The target is a YciI family protein from Corynebacterium massiliense.

Target sequence: MTYFVVSYSYRADNPRLDALLSQHDAYVRELASAGHIVAAGPLTDSAGGTLIIVKLPADTSAADTPAGVLELLADDPLIKAGVVTQRCVRRWEPAQL

Starting nanobody (VHH) binder, numbered sequentially along the chain: QVQLQESGGGLVQAGGSLRLSCAASGRTSDIGVIGWFRQAPGKEREFVATVLWSTGDTVYADFVKGRFTLSRDNAKNMVYLQMNSLKPEDTAVYYCGALLSKRYYNRPRFKFYWGQGTQVTVSS

Predicted complex (target, then binder):
């Protein structure tokens, strides 16, 4: 498995943000059921945003890169609504706990 | 099936610019993301930049740091990589790659297609 930390920043002035966050949560739960999400949730400091921990198969294709993450999250209601202003995708090596 | 053809590589001096082009043909409606990867001699292939075909949403590797700009022309099935402020460490074969959109309830299946590559050489 290849792991990624994904963070979104979004437009605070969108009046539909709460509804979009609810739709996003449903989308993330669906991906988690498919085995692609380790954890996800809001960033609660003043900068805000959301964090998503993604896992992809460590396959020989380029799918285990930010390209695969972008495709996995392509139908995220937050992305489709255009409210995400910045997105970071960083490869992550989880420690065994 | 999707076919990808790169062009625009060449030799350039450090600080120079190149524009890479990728022509997509075949079942282009199946493309989820499309973009650029590179492989230098003796190194692993690495991600450079991709765009979500449907929305134009992009993601770049950290080393790009604003030097490269990815754009698309969906009417012509073209993707471009404008590379500015080139450095010798950017020397590599650049590949256009497309990841097909195939996400369904019984697990996504990622199908990736590659072009033949175009050489970029940056001299100091």
């Amino acid at each position: 498995m290849t792991y990624f930390v994904v963070s979104y920043s979004y437009r605070a002035d969108n009046p539909r943000l709460d509804a979009l966050l609810s739709q996003h949560d449903a989308y993330v739960r669906e991906l988690a059921s498919a085995g692609h999400i380790v954890a996800a949730g809001p960033l609660t400091d003043s900068a805000g945003g959301t964090l998503i921990i993604v896992k992809l198969p460590a396959d020989t294709s380029a799918a285990d890169t930010p390209a695969g993450v972008l495709e996995l999250l392509a139908d995220d209601p937050l992305i489709k609504a255009g409210v995400v202003t910045q997105r970071c995708v960083r490869r992550w090596e989880p420690a065994q706990l | 099936q999707v076919q990808l053809q790169e062009s625009g590589g060449g030799l350039v001096q450090a600080g120079g610019s190149l524009r890479l082009s990728c022509a997509a043909s075949g079942r282009t409606s199946d493309i989820g993301v499309i973009g650029w990867f590179r492989q230098a001699p003796g190194k692993e292939r690495e991600f450079v930049a991709t765009v979500l075909w449907s929305t134009g949403d992009t993601v770049y590797a950290d080393f790009v740091k604003g030097r490269f700009t990815l754009s698309r022309d969906n009417a012509k099935n073209m993707v471009y990589l404008q590379m500015n402020s080139l450095k010798p460490e950017d020397t590599a074969v650049y590949y256009c790659g497309a990841l097909l959109s195939k996400r369904y309830y019984n697990r996504p299946r990622f199908k990736f297609y590659w072009g033949q590559g175009t050489q970029v050489t940056v001299s100091s």

All structures and binding effects described here are computed, and none has been measured in a laboratory.

Pro108→Val, when placed in CDR3 of the starting binder, leaves predicted binding about where it was. Valine keeps proline's contact with target His36 and reaches Leu72, while binder Phe110 gains target Gly68 and Glu71. The extra packing brings no clear benefit, so the starting design remains the reference, the best design so far, on which each candidate is built.

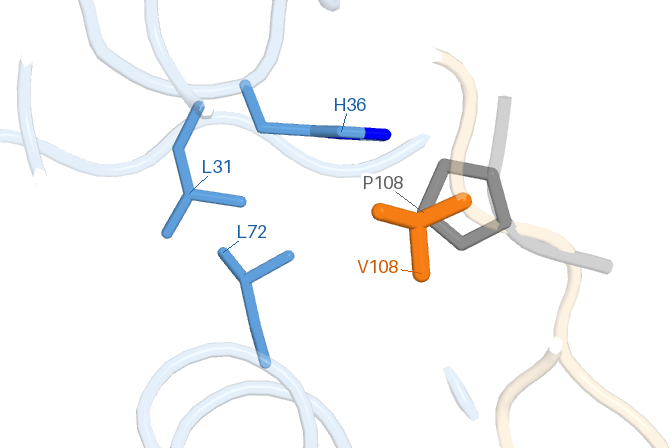
Pro108→Val, with the old side chain in gray, the new one in orange, and target Leu31, His36 and Leu72 in blue. The close-ups each come from a single predicted structure, whose polar contacts are dashed; only those that persist from model to model count as bonds in the text.

Following Val51→Ala in CDR2, the target is predicted to be bound far worse than by the reference. Valine only grazes target Leu70, yet the alanine candidate has no reliable binding pose. So slight a contact does not explain the loss; valine may instead support the binder's own fold.

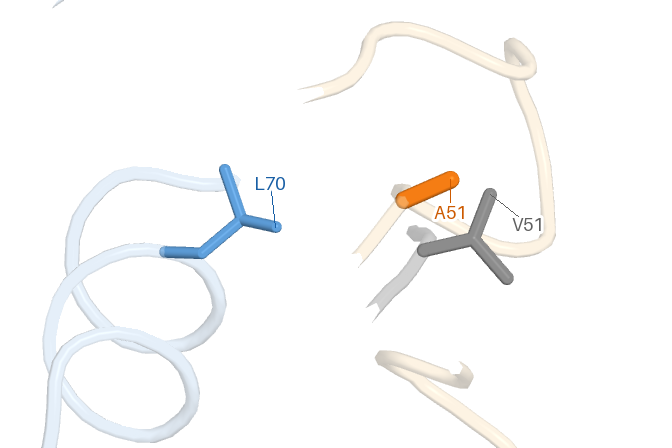
Val51→Ala beside target Leu70.

Val33→Ile in CDR1 greatly weakens the modelled interaction. Valine sits against Ala67, Leu70 and Glu71 on a target helix, and with isoleucine the binder cannot be placed with confidence. The site may be too snug for even one more carbon.

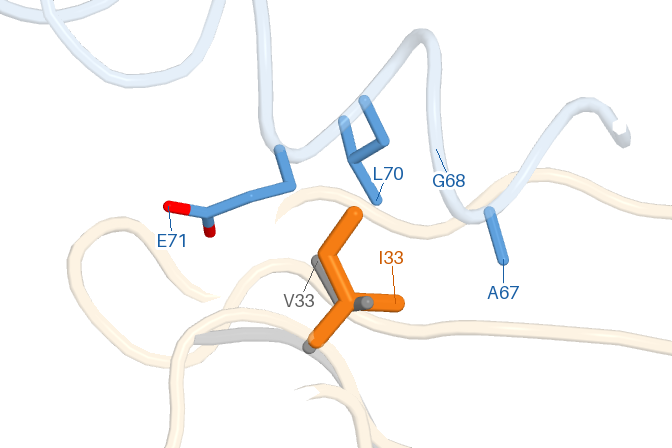
Val33→Ile, laid onto the reference pose, with target Ala67, Gly68, Leu70 and Glu71.

The Val33→Lys change seems to hurt predicted binding severely. Valine's fit against the same helix again gives way to an uncertain pose. Lysine is charged and isoleucine is not, so their shared extra size is the simplest explanation.

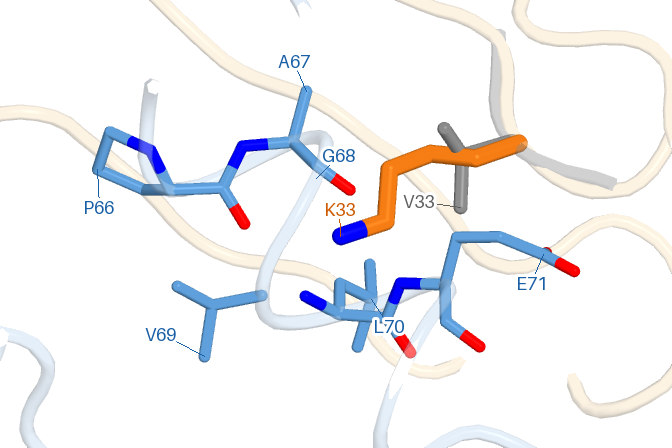
Val33→Lys, laid onto the reference pose, with target residues Pro66 through Glu71.

Carrying Phe110→Val in CDR3, the binder is greatly impaired in predicted binding relative to the reference. The phenyl ring rests on target Ala63, whereas valine yields no dependable complex, perhaps because it is too short to fill that space.

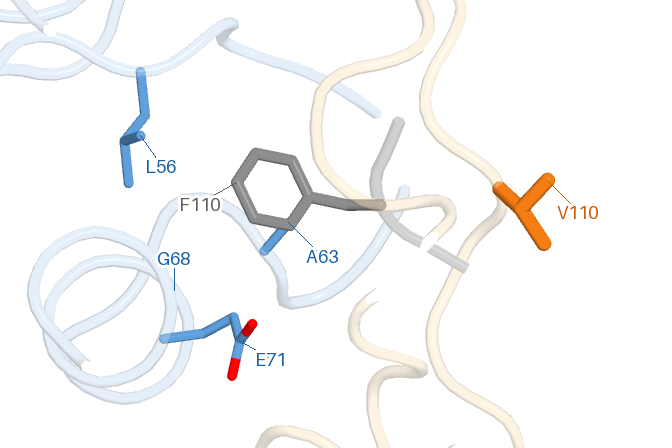
Phe110→Val, laid onto the reference pose, with target Leu56, Ala63, Gly68 and Glu71.

Ser101→His, when placed in CDR3, shifts predicted binding sharply for the worse. Serine lightly brushes target Glu71, and the histidine candidate finds no settled pose. A rigid ring may be hard to accommodate here.

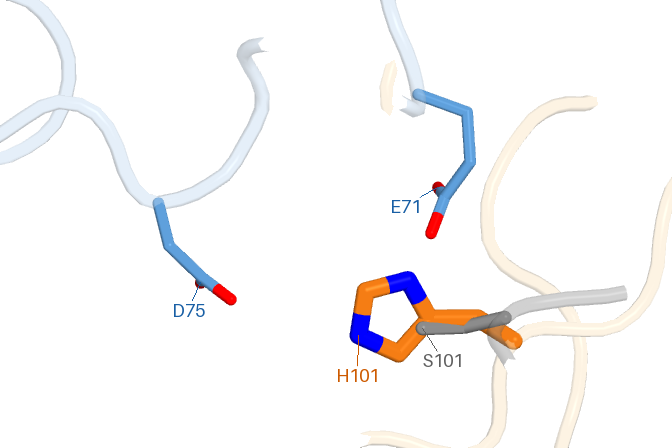
Ser101→His, laid onto the reference pose, with target Glu71 and Asp75.

Following Leu100→Lys, Ser101→Lys and Phe112→Val together in CDR3, the target is expected to be bound far worse. In the reference, the first two positions only skim target Glu71, while Phe112 lies against target Ala62 and Ala63. The candidate has no trustworthy pose, and the loss cannot be assigned to any one replacement.

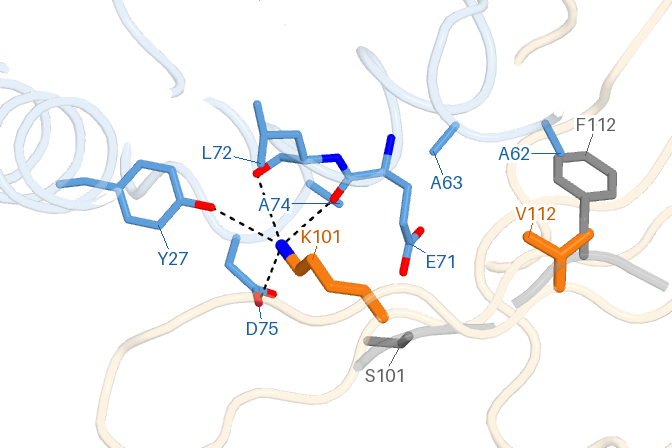
Ser101→Lys and Phe112→Val with target Tyr27, Ala62, Ala63, Glu71 and Asp75.

Leu100→Lys on its own strengthens the predicted interaction, and this candidate becomes the reference. Like leucine, lysine makes only marginal contact with target Glu71, so the contacts do not explain the gain. A positive charge near that glutamate, or a more polar residue at the rim of the interface, may be favorable.

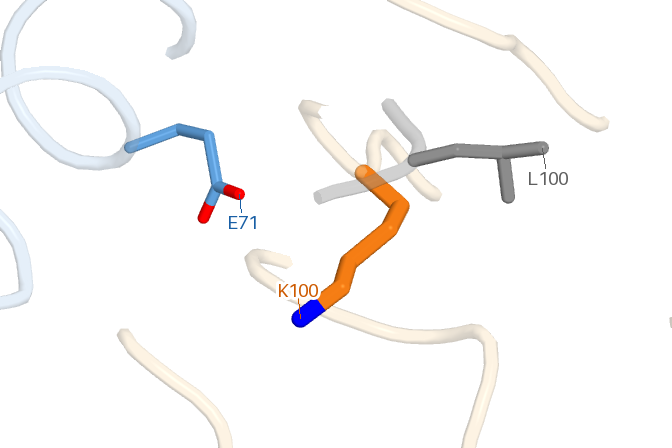
Leu100→Lys beside target Glu71.

The Leu99→Ile change in CDR3 seems to do little to predicted binding and is not kept. Leucine contacts target Glu71, whereas isoleucine lies against Ala62 and Ala67. Moving the side-chain branch apparently trades one patch of packing for another of similar value.

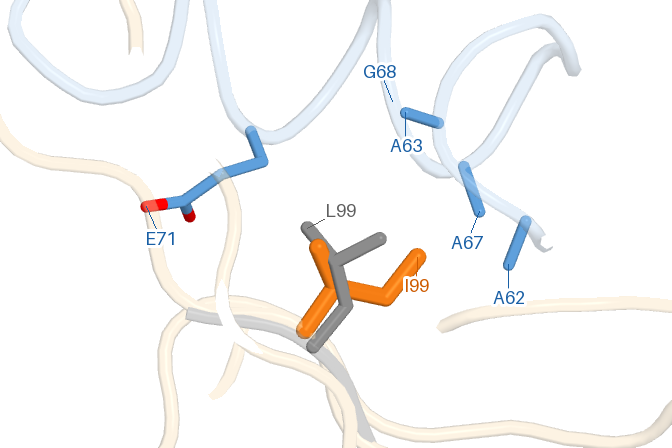
Leu99→Ile with target Ala62, Ala67 and Glu71.

Carrying Thr50→Tyr in CDR2 with Arg103→Leu and Phe112→Met in CDR3, the binder is severely impaired in predicted binding. In the reference, Thr50 meets target Ala67, Arg103 grazes target Tyr27, Leu31 and Asp75, and Phe112 covers target Ser61 through Ala63. No convincing pose remains. Crowding by tyrosine and loss of the positive charge are plausible causes, but none of the replacements is isolated.

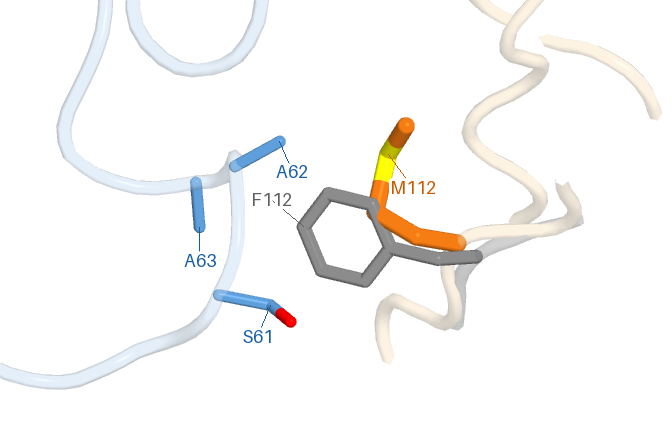
Phe112→Met, laid onto the reference pose, with target Ser61, Ala62 and Ala63.

Pro108→Val, when placed in the reference that now contains Lys100, shifts predicted binding favorably and is carried forward. As before, valine retains target His36 and adds nonpolar contact with Leu72. The same replacement is about neutral in the starting design, so its value appears to depend on the rest of the loop.

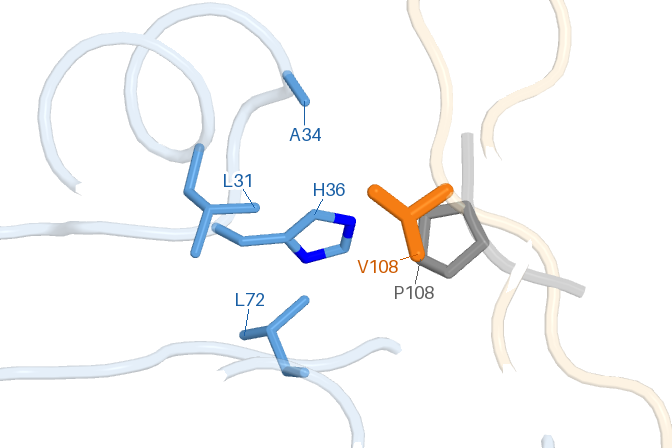
Pro108→Val with target Leu31, Ala34, His36 and Leu72.

Following Ser101→Lys, the target is predicted to be bound far worse than by the reference. Serine now hydrogen-bonds to target Glu71 through both its backbone and its side chain. Lysine still lies against Glu71, but exchanges those bonds for one to that residue's backbone and a salt bridge with target Asp75. Binder Val59 also loses target Val89. The new charge pair apparently does not repay these losses.

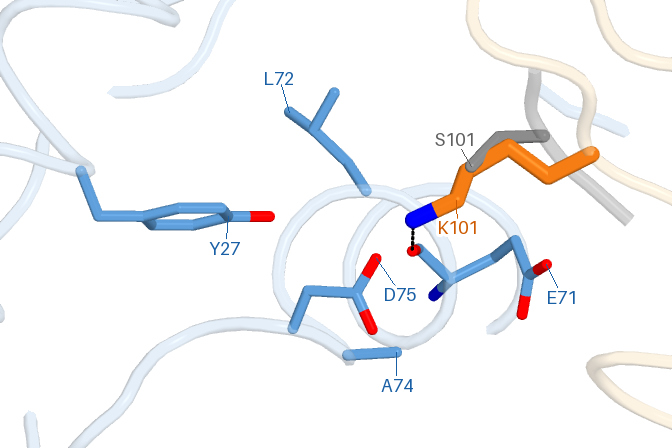
Ser101→Lys with target Tyr27, Glu71, Leu72 and Asp75.

The combination of Leu99→Ile, Ser101→Lys and Phe112→Val strengthens the computed interaction and becomes the reference. Ile99 keeps leucine's current contacts with target Ala62 and Ala67 and adds Glu71. Val112 rests on target Ala62, whereas Phe112 has no steady contact in the preceding reference. Lys101 retains the hydrogen bond from its own backbone to target Glu71, bonds to target Tyr27 and the backbones of Glu71 and Leu72, and pairs with Asp75. Since lysine alone is unfavorable, the accompanying replacements may let the loop seat it better, and the gain belongs to the set.

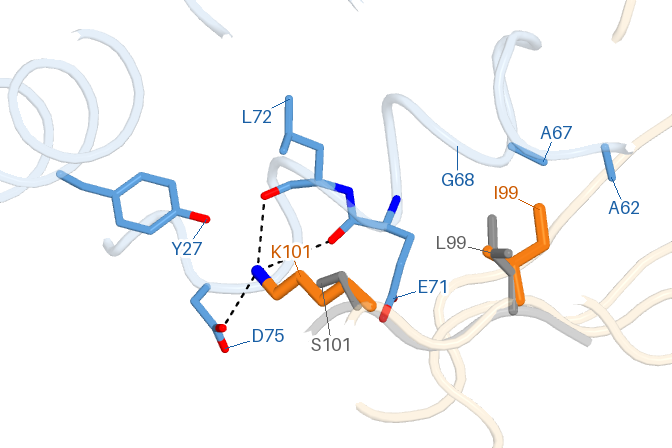
Ser101→Lys and Leu99→Ile with target Tyr27, Ala62, Ala67, Glu71, Leu72 and Asp75.

The joint change of Thr50→Tyr, Asn106→Trp and Phe110→Tyr seems to hurt predicted binding badly. In the reference, Thr50 contacts target Ala67, Asn106 in CDR3 brushes target Ala34, and Phe110 nestles among target Leu56, Ala63, Glu71 and Leu72. Every replacement adds bulk, which may be why no reliable complex emerges, although their effects cannot be separated.

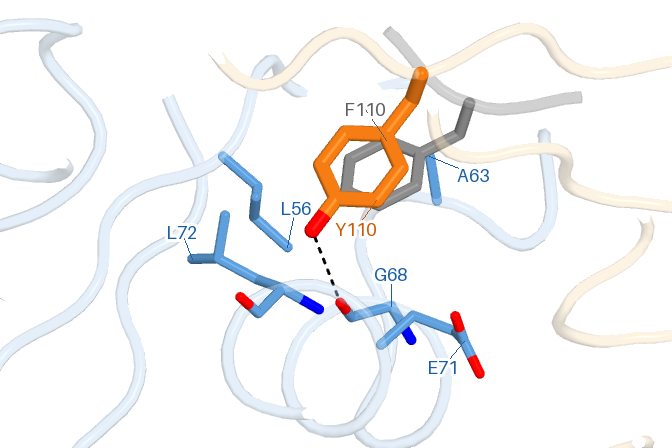
Phe110→Tyr with target Leu56, Ala63, Glu71 and Leu72.

Carrying Ile99→Asp, the binder is greatly impaired in predicted binding. Isoleucine's packing against target Ala62, Ala67 and Glu71 gives way to an unresolved pose. A carboxylate is probably ill suited to a site lined by alanines and another negative charge.

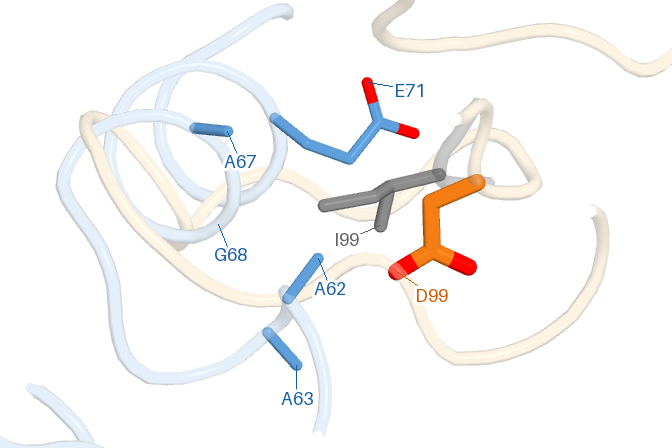
Ile99→Asp, laid onto the reference pose, with target Ala62, Ala67 and Glu71.

Val108→Thr, when placed in the reference, leaves predicted binding roughly where it was, and valine stays. The similarly shaped threonine keeps contact with target His36 and adds a hydrogen bond to it, but gives up Leu72. Binder Arg103 also loses a salt bridge with target Glu30. The gains and losses appear to cancel.

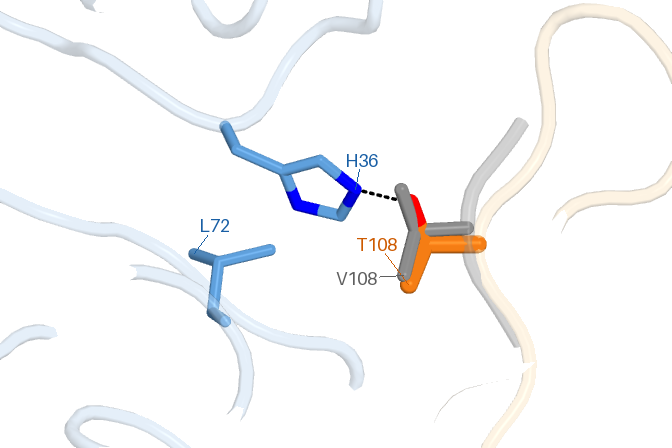
Val108→Thr with target His36 and Leu72.

Following Thr50→Leu, the target is expected to be bound far worse. Leucine extends threonine's contact with target Ala67 to Pro66 and Leu70. However, binder framework residue Phe47 loses target Thr65 and Ala67, and binder Val59 loses target Val89. The larger side chain may gain its own contacts by propping its neighbors away from the surface.

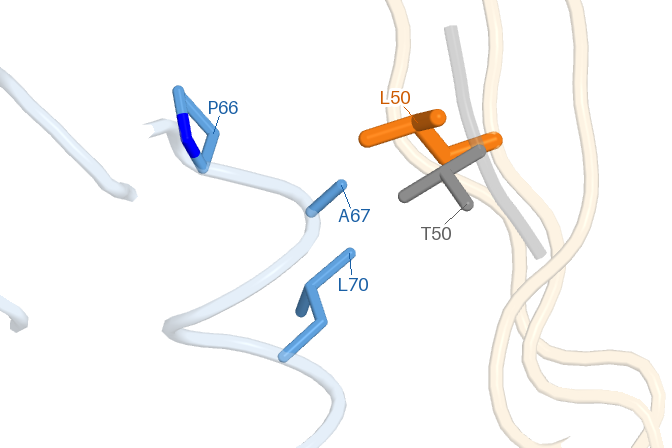
Thr50→Leu with target Pro66, Ala67 and Leu70.

Together, Val33→Ile, Ile99→Met and Val108→Gln greatly weaken the modelled interaction. In the reference, Val33 and Ile99 share target Ala67 and Glu71, and Val108 meets target His36 and Leu72; the candidate has no well-defined pose. Val33→Ile is very unfavorable alone in the starting design and could be sufficient here, leaving the effects of the other two unknown.

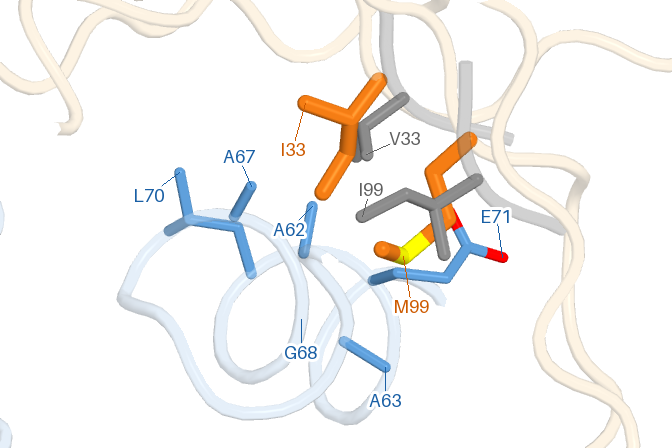
Ile99→Met and Val33→Ile with target Ala62, Ala67, Leu70 and Glu71.

The Phe110→Val change seems to hurt predicted binding in the current reference. Valine keeps target Ala63 but loses the ring's contacts with Leu56, Glu71 and Leu72. Binder Val108 trades target Leu72 for Ala34, and binder Val112 picks up target Ala63, but these adjustments apparently cannot replace the broad aromatic surface.

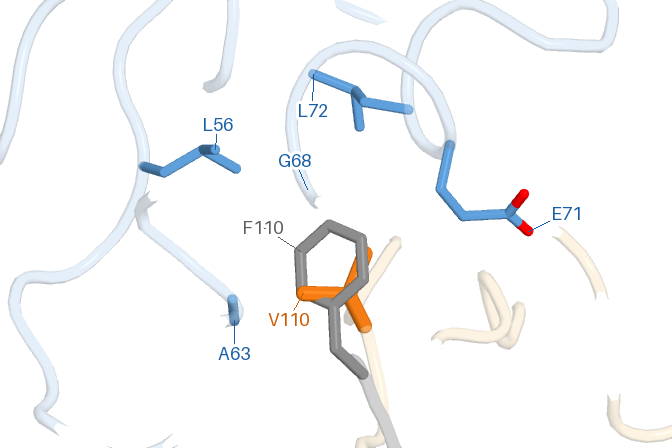
Phe110→Val with target Leu56, Ala63, Glu71 and Leu72.

The best design overall carries Leu99→Ile, Leu100→Lys, Ser101→Lys, Pro108→Val and Phe112→Val, all in CDR3. It is predicted to bind far better than the starting design, and its interface is modelled with confidence.

Final sequence: QVQLQESGGGLVQAGGSLRLSCAASGRTSDIGVIGWFRQAPGKEREFVATVLWSTGDTVYADFVKGRFTLSRDNAKNMVYLQMNSLKPEDTAVYYCGAIKKKRYYNRVRFKVYWGQGTQVTVSS

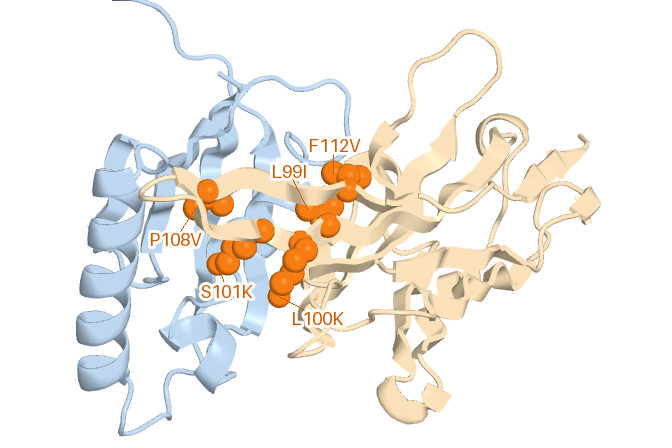
The final complex, with the target in pale blue, the binder in pale orange, and side chains that differ from the start as orange spheres.

The predictions favor a binder that fits closely against the target helix around Ala67, Leu70 and Glu71 and the loop preceding it. That fit relies on compact side chains at binder Val33 and Thr50, a branched nonpolar one at position 99 and a phenyl ring at 110, with valine or threonine at 108 facing target His36. Binder Phe37, Phe47, Leu52, Val59 and Trp114 add packing, and Asp57 pairs with target Arg87, although none of these is varied.

Positive charge is favored near the target's acidic residues: binder Lys100 lies near Glu71, Arg103 pairs with Glu30, and Lys101 pairs with Asp75, the last being favorable only in the candidate that also has Ile99 and Val112. The predictions argue against enlarging binder positions 33 or 50, shrinking 51 or 110, placing an acid at 99, or introducing histidine or an unaccompanied lysine at 101. They also disfavor new contacts that come at the cost of established packing by binder Phe47 and Val59.